# Side chain by side chain: a minibinder for a GCN5 family acetyltransferase

The target is a GCN5 family acetyltransferase from Comamonadaceae.

Target sequence: MDFQIRRATANDAPEVALLTRAAYAKWVPVIGREPLPMKADYETAVREHLVDLLHVDGVLAGLVEMIPEPQWLLIENLAVAPAFQGRGCARILLAQAEQTAKALQLQGLRLYTNKQFASNVDLYLHHGFAVDREEPFMGGFTVYMRKPLAPDNGPPVALD

Starting binder sequence: QNFYPPHARLFSERDFADIQEGRATPRVRRLLEELARLGRHGRRYAAIYTKILREGEEARRAAQ

Modelled complex:
């Protein structure tokens, strides 16, 4: 399996929007409305945020939209095309987000998601995110999660 | 100020119901303006809720 990650530009915005709608469509019957990512302006997102695209064997499989904050890299959107779900693409995209946070010298990753998107919450828990808090939102709950990254703190090079 | 969950704390469940039903009350308009002034992330969500508000308004008008 051959994959490529590249930064989205303005020309990618229509595909970012279509991919996001396709990835979130399964949640519409779960929450009784379109999730907010399906309503977002991705022309603005590719201009103002860090959006990385994952292609698998030349096919657009997923994306991660990242917003640097003073201490944390916010994962604003993580979307995997339905045909690629459950095949390790999210792990690759989360690794890209970790590399991005390290390159920016940030403390770690944070995100928020609908608590009812249970497979997504489980995915983040398995990748070392911890629940920070929950807040009521539009008849349900938003779950806020963080993953601190070791600051250049793989074991220090042992210097005798 | 924590900018990144402000939409959850600015809006009540009633405010979200008004947005979903397309009711552009003075309170909803004020809250959307306040959210938009919180920076890029605030503007993003203000735009999302404005879109939802307009869609609800159009749906009500089409049903008349």
């Amino acid at each position: 399996m051959d994959f490529q990650i590249r930064r989205a530009t303005a020309n990618d915005a229509p595909e970012v929007a279509l991919l996001t709608r396709a990835a979130y469509a399964k949640w519409v019957p779960v929450i009784g409305r379109e999730p907010l990512p399906m309503k977002a302006d991705y022309e603005t997102a590719v201009r103002e945020h860090l959006v990385d695209l994952l292609h698998v064997d030349g096919v657009l499989a997923g994306l991660v939209e990242m917003i640097p904050e003073p201490q944390w890299l916010l994962i604003e959107n993580l979307a995997v095309a339905p045909a690629f779900q459950g095949r390790g693409c999210a792990r690759i995209l989360l690794a890209q987000a970790e590399q991005t946070a390290k390159a920016l010298q940030l403390q770690g990753l944070r995100l928020y998601t609908n608590k009812q998107f249970a497979s997504n919450v489980d995915l983040y828990l398995h990748h070392g995110f911890a629940v920070d808090r929950e807040e009521p939102f539009m008849g349900g709950f938003t779950v806020y999660m963080r993953k601190p990254l070791a600051p250049d703190n793989g074991p220090p090079v042992a210097l005798d | 100020q924590n900018f990144y969950p402000p939409h959850a704390r600015l809006f009540s469940e009633r405010d979200f119901a008004d947005i979903q039903e397309g009711r552009a009350t003075p309170r909803v308009r004020r809250l959307l303006e306040e959210l938009a002034r919180l920076g890029r992330h605030g503007r993003r969500y203000a735009a999302i809720y404005t879109k939802i508000l307009r869609e609800g308004e159009e749906a009500r008008r089409a049903a008349q």

Every structure and every verdict on binding here comes from computation, not from experiment.

## Candidate 1: H41E

H41E, in the binder's fourth helix, makes the modelled interface deteriorate sharply compared with the starting design, our first baseline. The histidine hydrogen-bonds to the target's E76 and Y112 and rests against the Y112 ring. With glutamate, no reliable binding pose emerges. The likely problem is a negative charge placed beside the target's already negative E76. The baseline keeps H41.

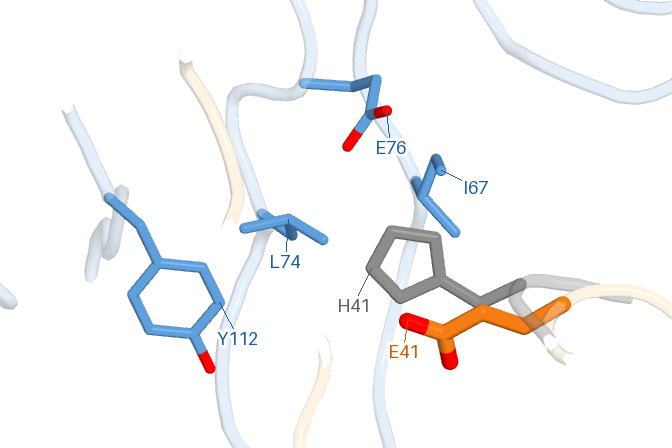
H41E beside target I67, L74, E76 and Y112, with the old side chain in gray, the new one in orange and target residues in blue. In every panel, a dashed line is a polar contact in that particular model; the description keeps to bonds found in a majority of the models.

## Candidate 2: Y45H

One turn along the same helix, Y45H is predicted to bind worse. Tyrosine does two jobs here: its ring lies against target L36 and Y112, and it hydrogen-bonds to E76 and Y112. Histidine retains only the bond to Y112, probably because it is too short to span the site and offers less nonpolar surface. Y45 stays.

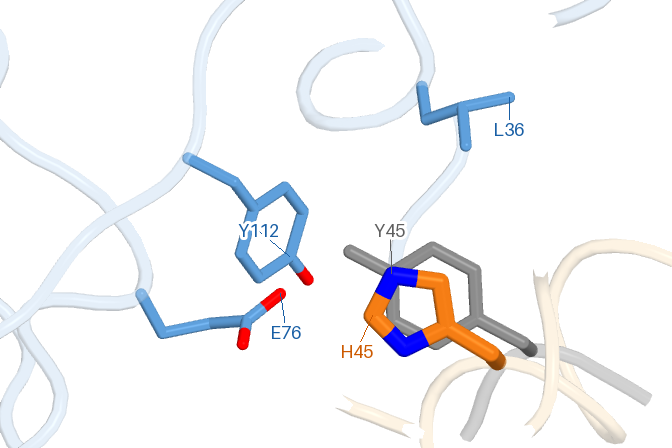
Y45H with target L36, E76 and Y112.

## Candidate 3: R43I

R43I, also in helix 4, performs about as well as the baseline in silico. The arginine only grazes target E48, and isoleucine finds no lasting partner. Elsewhere, binder Y49 gains contact with target F137, while binder R40 loses its hydrogen bond to the backbone of target E48. Position 43 seems peripheral, and the change is not adopted.

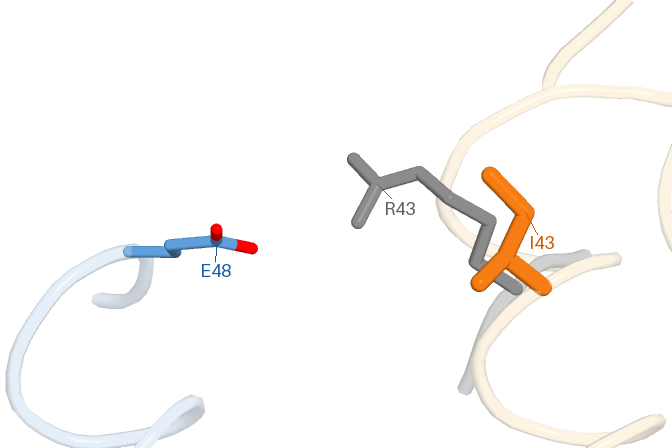
R43I near target E48.

## Candidate 4: H41R

With H41R, predicted binding is essentially unchanged. Arginine keeps the hydrogen bond to target Y112 and trades the one to E76 for a salt bridge with E69, but it also brings its positive charge close to the target's R110. The binder's F3 and Y4 pick up contacts while its R40 and R44 shed some. These gains and losses appear to cancel, and H41 remains.

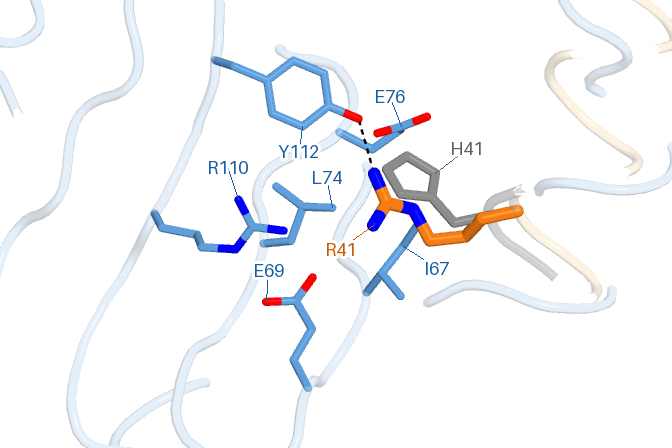
H41R among target E69, E76, R110 and Y112.

## Candidate 5: Y4F, P5D and F16L

Together, Y4F, P5D and F16L underperform badly in silico. In the baseline's N-terminal loop, Y4 lies against target E69, L74 and R110, while P5 has no regular partner. F16, in helix 2, sits against target F137 and M138.

The candidate removes a hydroxyl, swaps a rigid proline for an acid and gives up an aromatic ring. It yields no dependable pose, so the damage cannot be traced to any one change. All three are discarded.

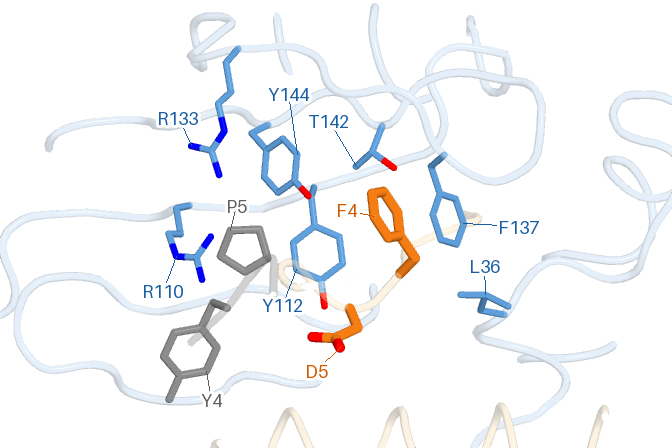
Y4F and P5D laid onto the baseline pose, near target R110, Y112, R133 and Y144.

## Candidate 6: Y45L

Y45L is expected to reduce affinity greatly. Leucine is hydrophobic, but it cannot reproduce the tyrosine's hydrogen bonds to target E76 and Y112, nor lay a flat ring against L36 and Y112. The binder no longer settles into a convincing pose. Since histidine keeps one hydrogen bond and suffers less, this helix 4 site seems to need polar bonding as well as bulk. The baseline holds.

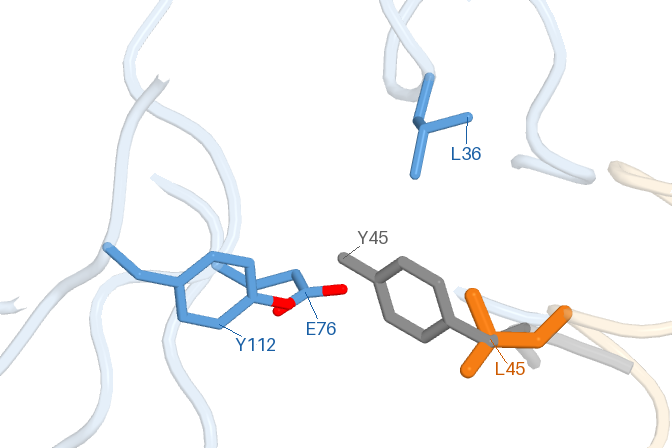
Y45L with target L36, E76 and Y112.

## Candidate 7: E13Q, E34R and Y45H

The modelled interface deteriorates with E13Q, E34R and Y45H. Binder E13, in helix 2, normally hydrogen-bonds to the backbone of target M138 and G139, an interaction that neutral glutamine may make less strongly. E34, in helix 3, has no lasting contact with the target.

The candidate's pose is uncertain. Y45H is already unfavorable alone, so the result says little about the other two changes, and none is kept.

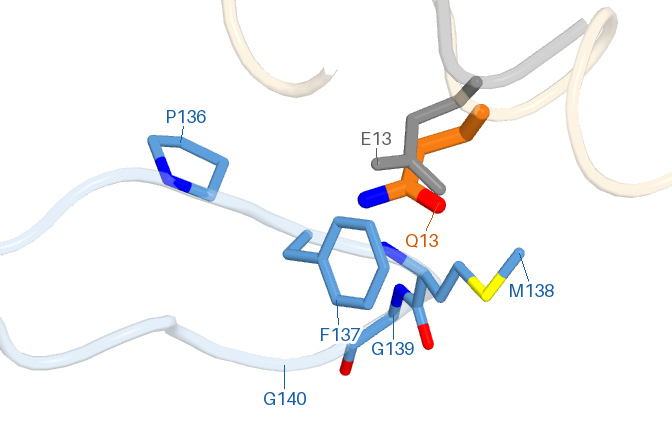
E13Q beside target P136, F137, M138, G139 and G140.

## Candidate 8: A8R

A8R, in helix 1, outperforms the baseline in silico. Alanine only brushes target P136, whereas arginine reaches far enough to lie against F137 and hydrogen-bond to T142. Its long nonpolar stem and polar tip plausibly suit a patch with an aromatic ring next to a hydroxyl.

Other contacts rearrange. Binder P5 now meets target Y112, binder E13 moves its packing from target M138 to F137, and binder Y49 reaches M138. The binder's R40 and H41 lose their hydrogen bonds to target E48 and Y112, respectively. A8R joins the baseline.

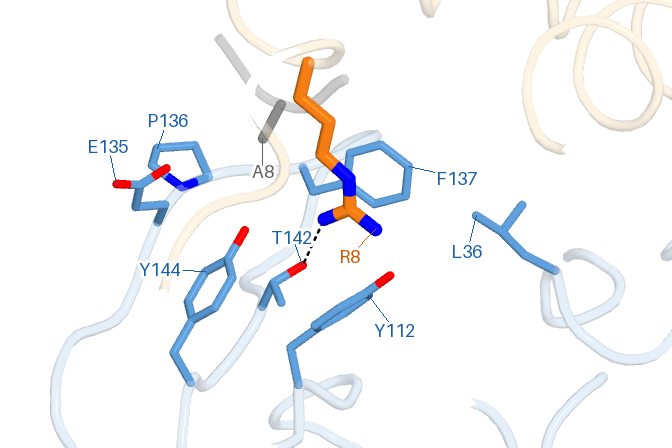
A8R with target E135, P136, F137, T142 and Y144.

## Candidate 9: R14E

Reversing a charge in helix 2 with R14E is expected to enhance affinity. Neither side chain makes steady contact with the target, and the only addition is that neighboring binder E13 now rests against target P136. The contacts do not really explain the gain, though a shift in overall charge or local helix geometry could contribute. R14E is carried forward.

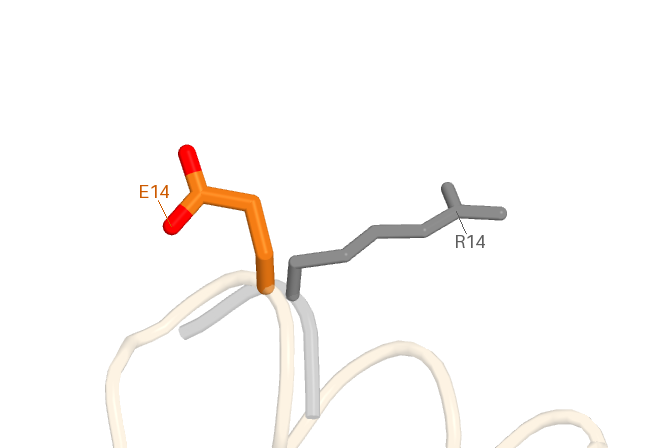
R14E, with no target residue close enough to be drawn.

## Candidate 10: R40K, H41L and Y49V

Combining R40K, H41L and Y49V in helix 4 gives a candidate predicted to bind far worse. In the current baseline, R40 leans on target E48, H41 on I67, and Y49 on F137 and M138. Lysine keeps the charge with a smaller tip, leucine has no polar side-chain atoms, and valine is much shorter than tyrosine. Any of these could matter, and with no trustworthy pose their effects cannot be separated. The baseline is unchanged.

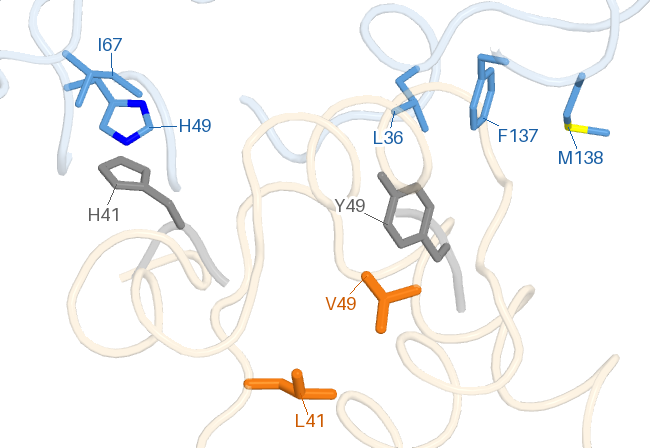
Y49V and H41L with target L36, H49, I67, F137 and M138.

## Candidate 11: Q20W, Y49W and K51E

Q20W, Y49W and K51E cause a steep deterioration in the modelled interface. Binder Q20 in helix 2 and Y49 in helix 4 both touch target M138, with Y49 also covering F137. Binder K51, in helix 4, lies along target K39 and hydrogen-bonds to its backbone.

Two tryptophans might crowd the M138 loop, and glutamate cannot donate lysine's hydrogen bond. With no clear pose these remain guesses, and the set is dropped.

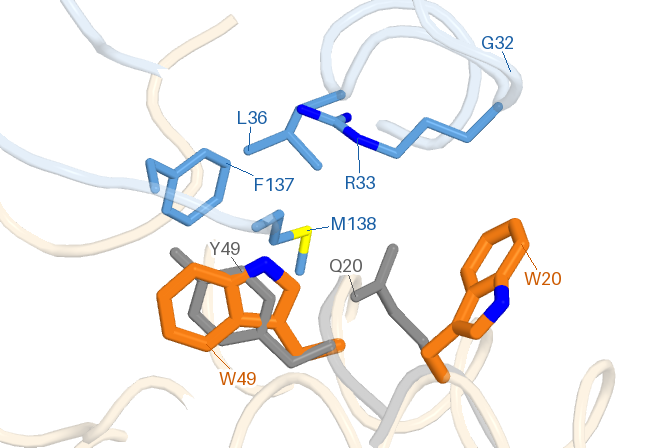
Q20W and Y49W laid onto the baseline pose, near target R33, L36, F137 and M138.

## Candidate 12: F3D, P5L and L35A

With F3D, P5L and L35A, the modelled interface improves. In the N-terminal loop, F3 has no stable partner, but D3 forms a salt bridge and a backbone hydrogen bond with target R110. P5 only skims target R110 and Y144, whereas L5 nestles against the rings of Y112 and Y144. Position 35, in helix 3, stays out of the interface.

Binder Y4 also gains packing against target R110 and L111 and a hydrogen bond to D132. Binder R9 loses both its salt bridge with target E135 and its unfavorable closeness to R133, and binder R44 leaves target H49. A better-seated loop is a plausible explanation, although no single change can take the credit. All three enter the baseline.

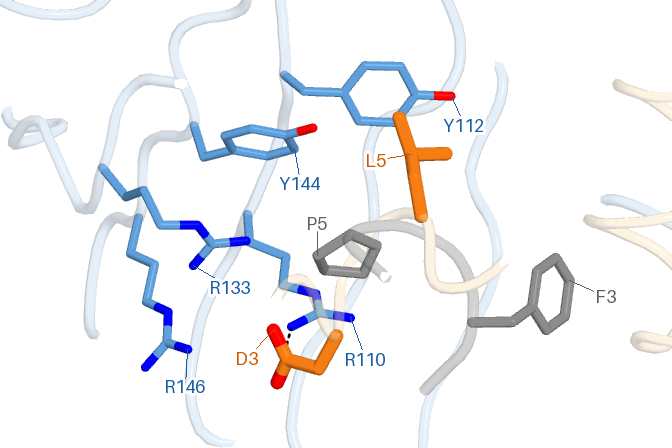
F3D and P5L, with the old binder laid onto the new pose, near target R110, Y112 and Y144.

## Candidate 13: R43E

R43E leaves expected affinity about where it was. The arginine's glancing contact with target E48 disappears, and glutamate makes none of its own. This helix 4 position tolerates positive, nonpolar and negative side chains, which suggests it contributes little. The baseline retains R43.

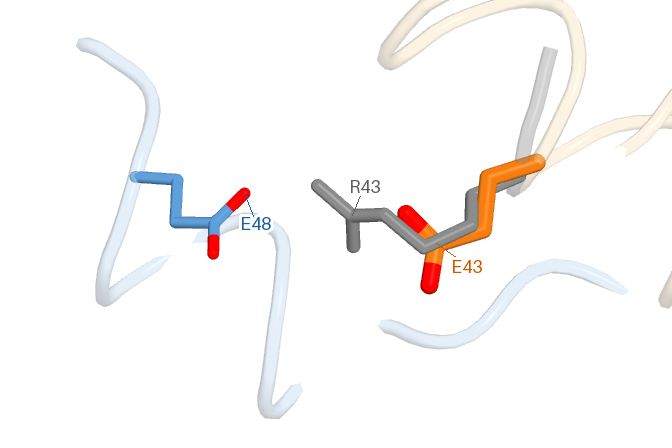
R43E near target E48.

## Candidate 14: D3N, E13Q and R40Q

D3N, E13Q and R40Q together are predicted to bind much worse. Each swaps a charged group for a neutral amide. In the N-terminal loop, N3 hardly reaches target R110, the aspartate's salt-bridge partner. Q13 in helix 2 loses hold of the target's P136 to G139 stretch, and Q40 in helix 4 lets go of target E48.

The pose shifts, costing binder Y4 its hydrogen bond to target D132 and binder R8 a salt bridge it has formed with target E135. The charges may matter collectively, but their individual shares are unknown. None of the changes is kept.

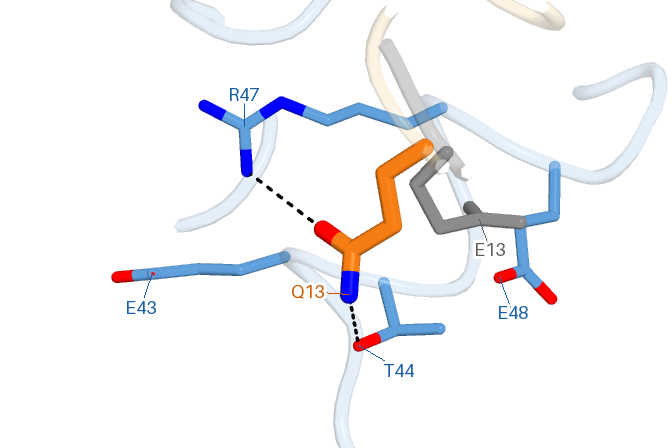
E13Q, with the old binder laid onto the new pose, near target E43, T44, R47 and E48.

## Candidate 15: Y4A, F16Y and Y45S

The combination of Y4A, F16Y and Y45S underperforms by a wide margin in silico. In the baseline loop, Y4 lies against target R110, L111, D132 and Y144 and hydrogen-bonds to D132 and R146. As the pose shifts, the alanine ends up against target Y112, F137 and T142 instead.

S45 retains none of the tyrosine's contacts, and its helix 4 neighbors H41 and R44 lose their bonds to target E76 and E65, respectively. In helix 2, Y16 still lies against target F137 and M138. Removing two anchoring rings is the likeliest cause, though the changes are not isolated here. The baseline stands.

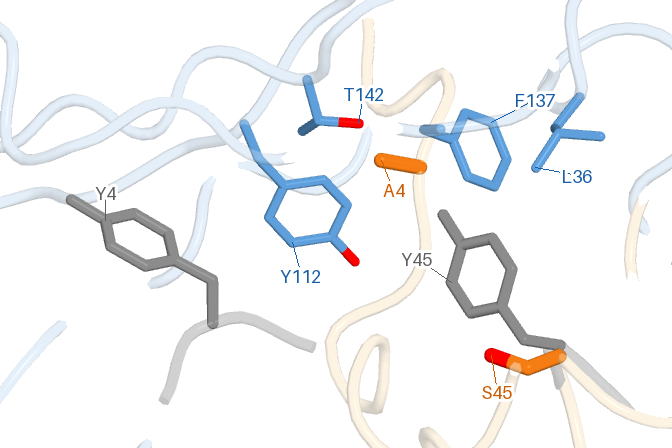
Y4A and Y45S, with the old binder laid onto the new pose, near target L36, Y112, F137 and T142.

## Candidate 16: E13D

Shortening a helix 2 side chain with E13D is expected to reduce affinity sharply. Glutamate rests on target P136 and F137 and hydrogen-bonds to the backbone of M138 and G139. Aspartate has the same charge but, one carbon shorter, only just touches that loop. Binder R8 also loses its salt bridge with target E135, and binder Y49 its contact with M138. Reach appears critical, because backbone hydrogen bonds need precise placement. E13 stays.

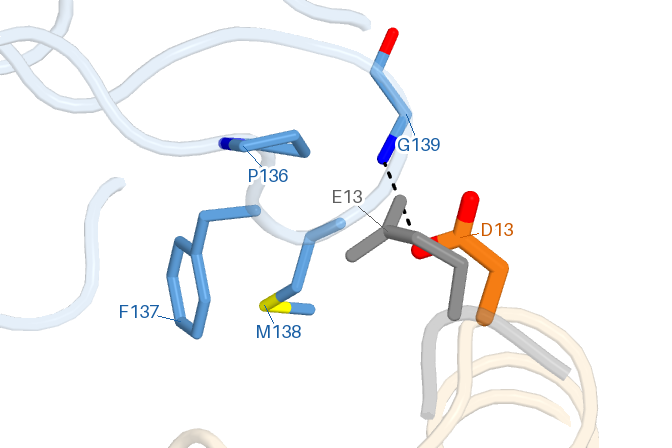
E13D with target P136, F137, M138 and G139.

## Candidate 17: Y4W, L5F and H41K

Y4W, L5F and H41K yield a candidate predicted to bind far worse. In the loop, tryptophan keeps none of Y4's contacts, perhaps because it is too bulky, while F5 meets target Y112 and Y144 as leucine does.

In helix 4, K41 trades the hydrogen bond to target E76 for a salt bridge with E69, close to positive R110, and binder R44, Y45 and Y49 each lose some packing. Arginine makes a similar trade at no net cost, so suspicion falls more on Y4W, without proof. These changes are left out.

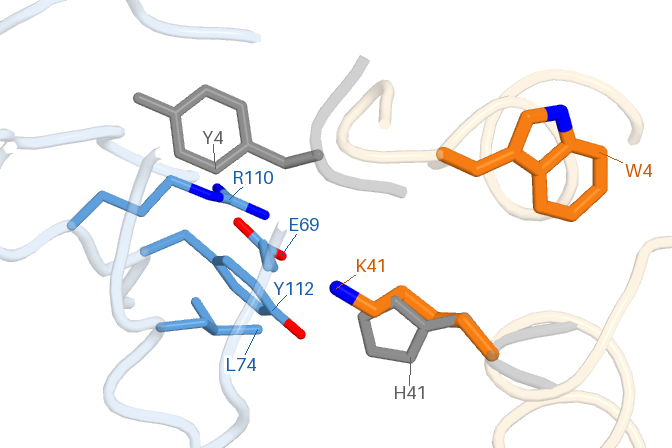
Y4W and H41K, with the old binder laid onto the new pose, near target E69, L74, R110 and Y112.

## The final design

The best design is candidate 12, which carries F3D, P5L, A8R, R14E and L35A. It is predicted to bind far better than the starting design, with a confidently modelled interface.

Final binder sequence: QNDYLPHRRLFSEEDFADIQEGRATPRVRRLLEEAARLGRHGRRYAAIYTKILREGEEARRAAQ

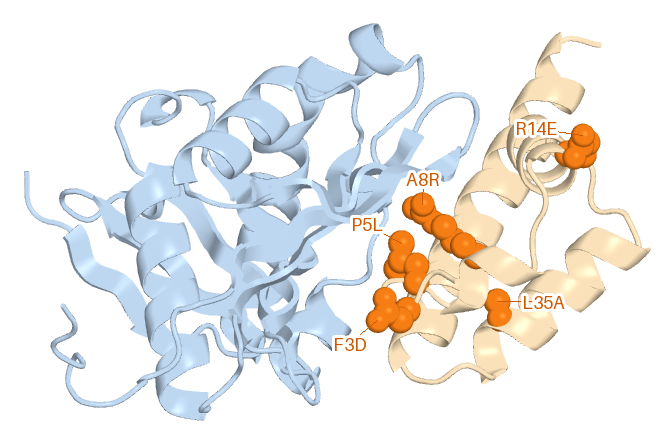
The final complex, with the target in pale blue, the binder in pale orange and side chains that differ from the start as orange spheres.

## What this target wants from a binder

Along helix 4, the predictions favor a tyrosine at binder position 45, combining ring packing with hydrogen bonds to target E76 and Y112. Beside it, binder R44 pairs with target E65 and E76, and position 41 accepts histidine or arginine, both hydrogen-bond donors. Binder R40 holds target E48, while I48, I52 and E55 gather around target K39, though those three are never varied.

Around the target's P136 to G139 stretch, the predictions favor reach: arginine at binder position 8 and glutamate at 13. The binder's aromatic F16 and Y49 cover target F137 and M138. For the N-terminal loop, evidence from combined changes supports an acid at 3 facing target R110, tyrosine at 4, and a hydrophobic side chain at 5 against target Y112 and Y144. Binder position 43 is forgiving, and glutamate is preferred over arginine at 14 for reasons that remain unclear.

The clearest things to avoid, according to the predictions, are an acid at binder position 41, a shorter acid at 13 and a smaller side chain at 45. Neutralizing several interface charges at once also fares poorly, as does every combination that replaces binder Y4 or Y49.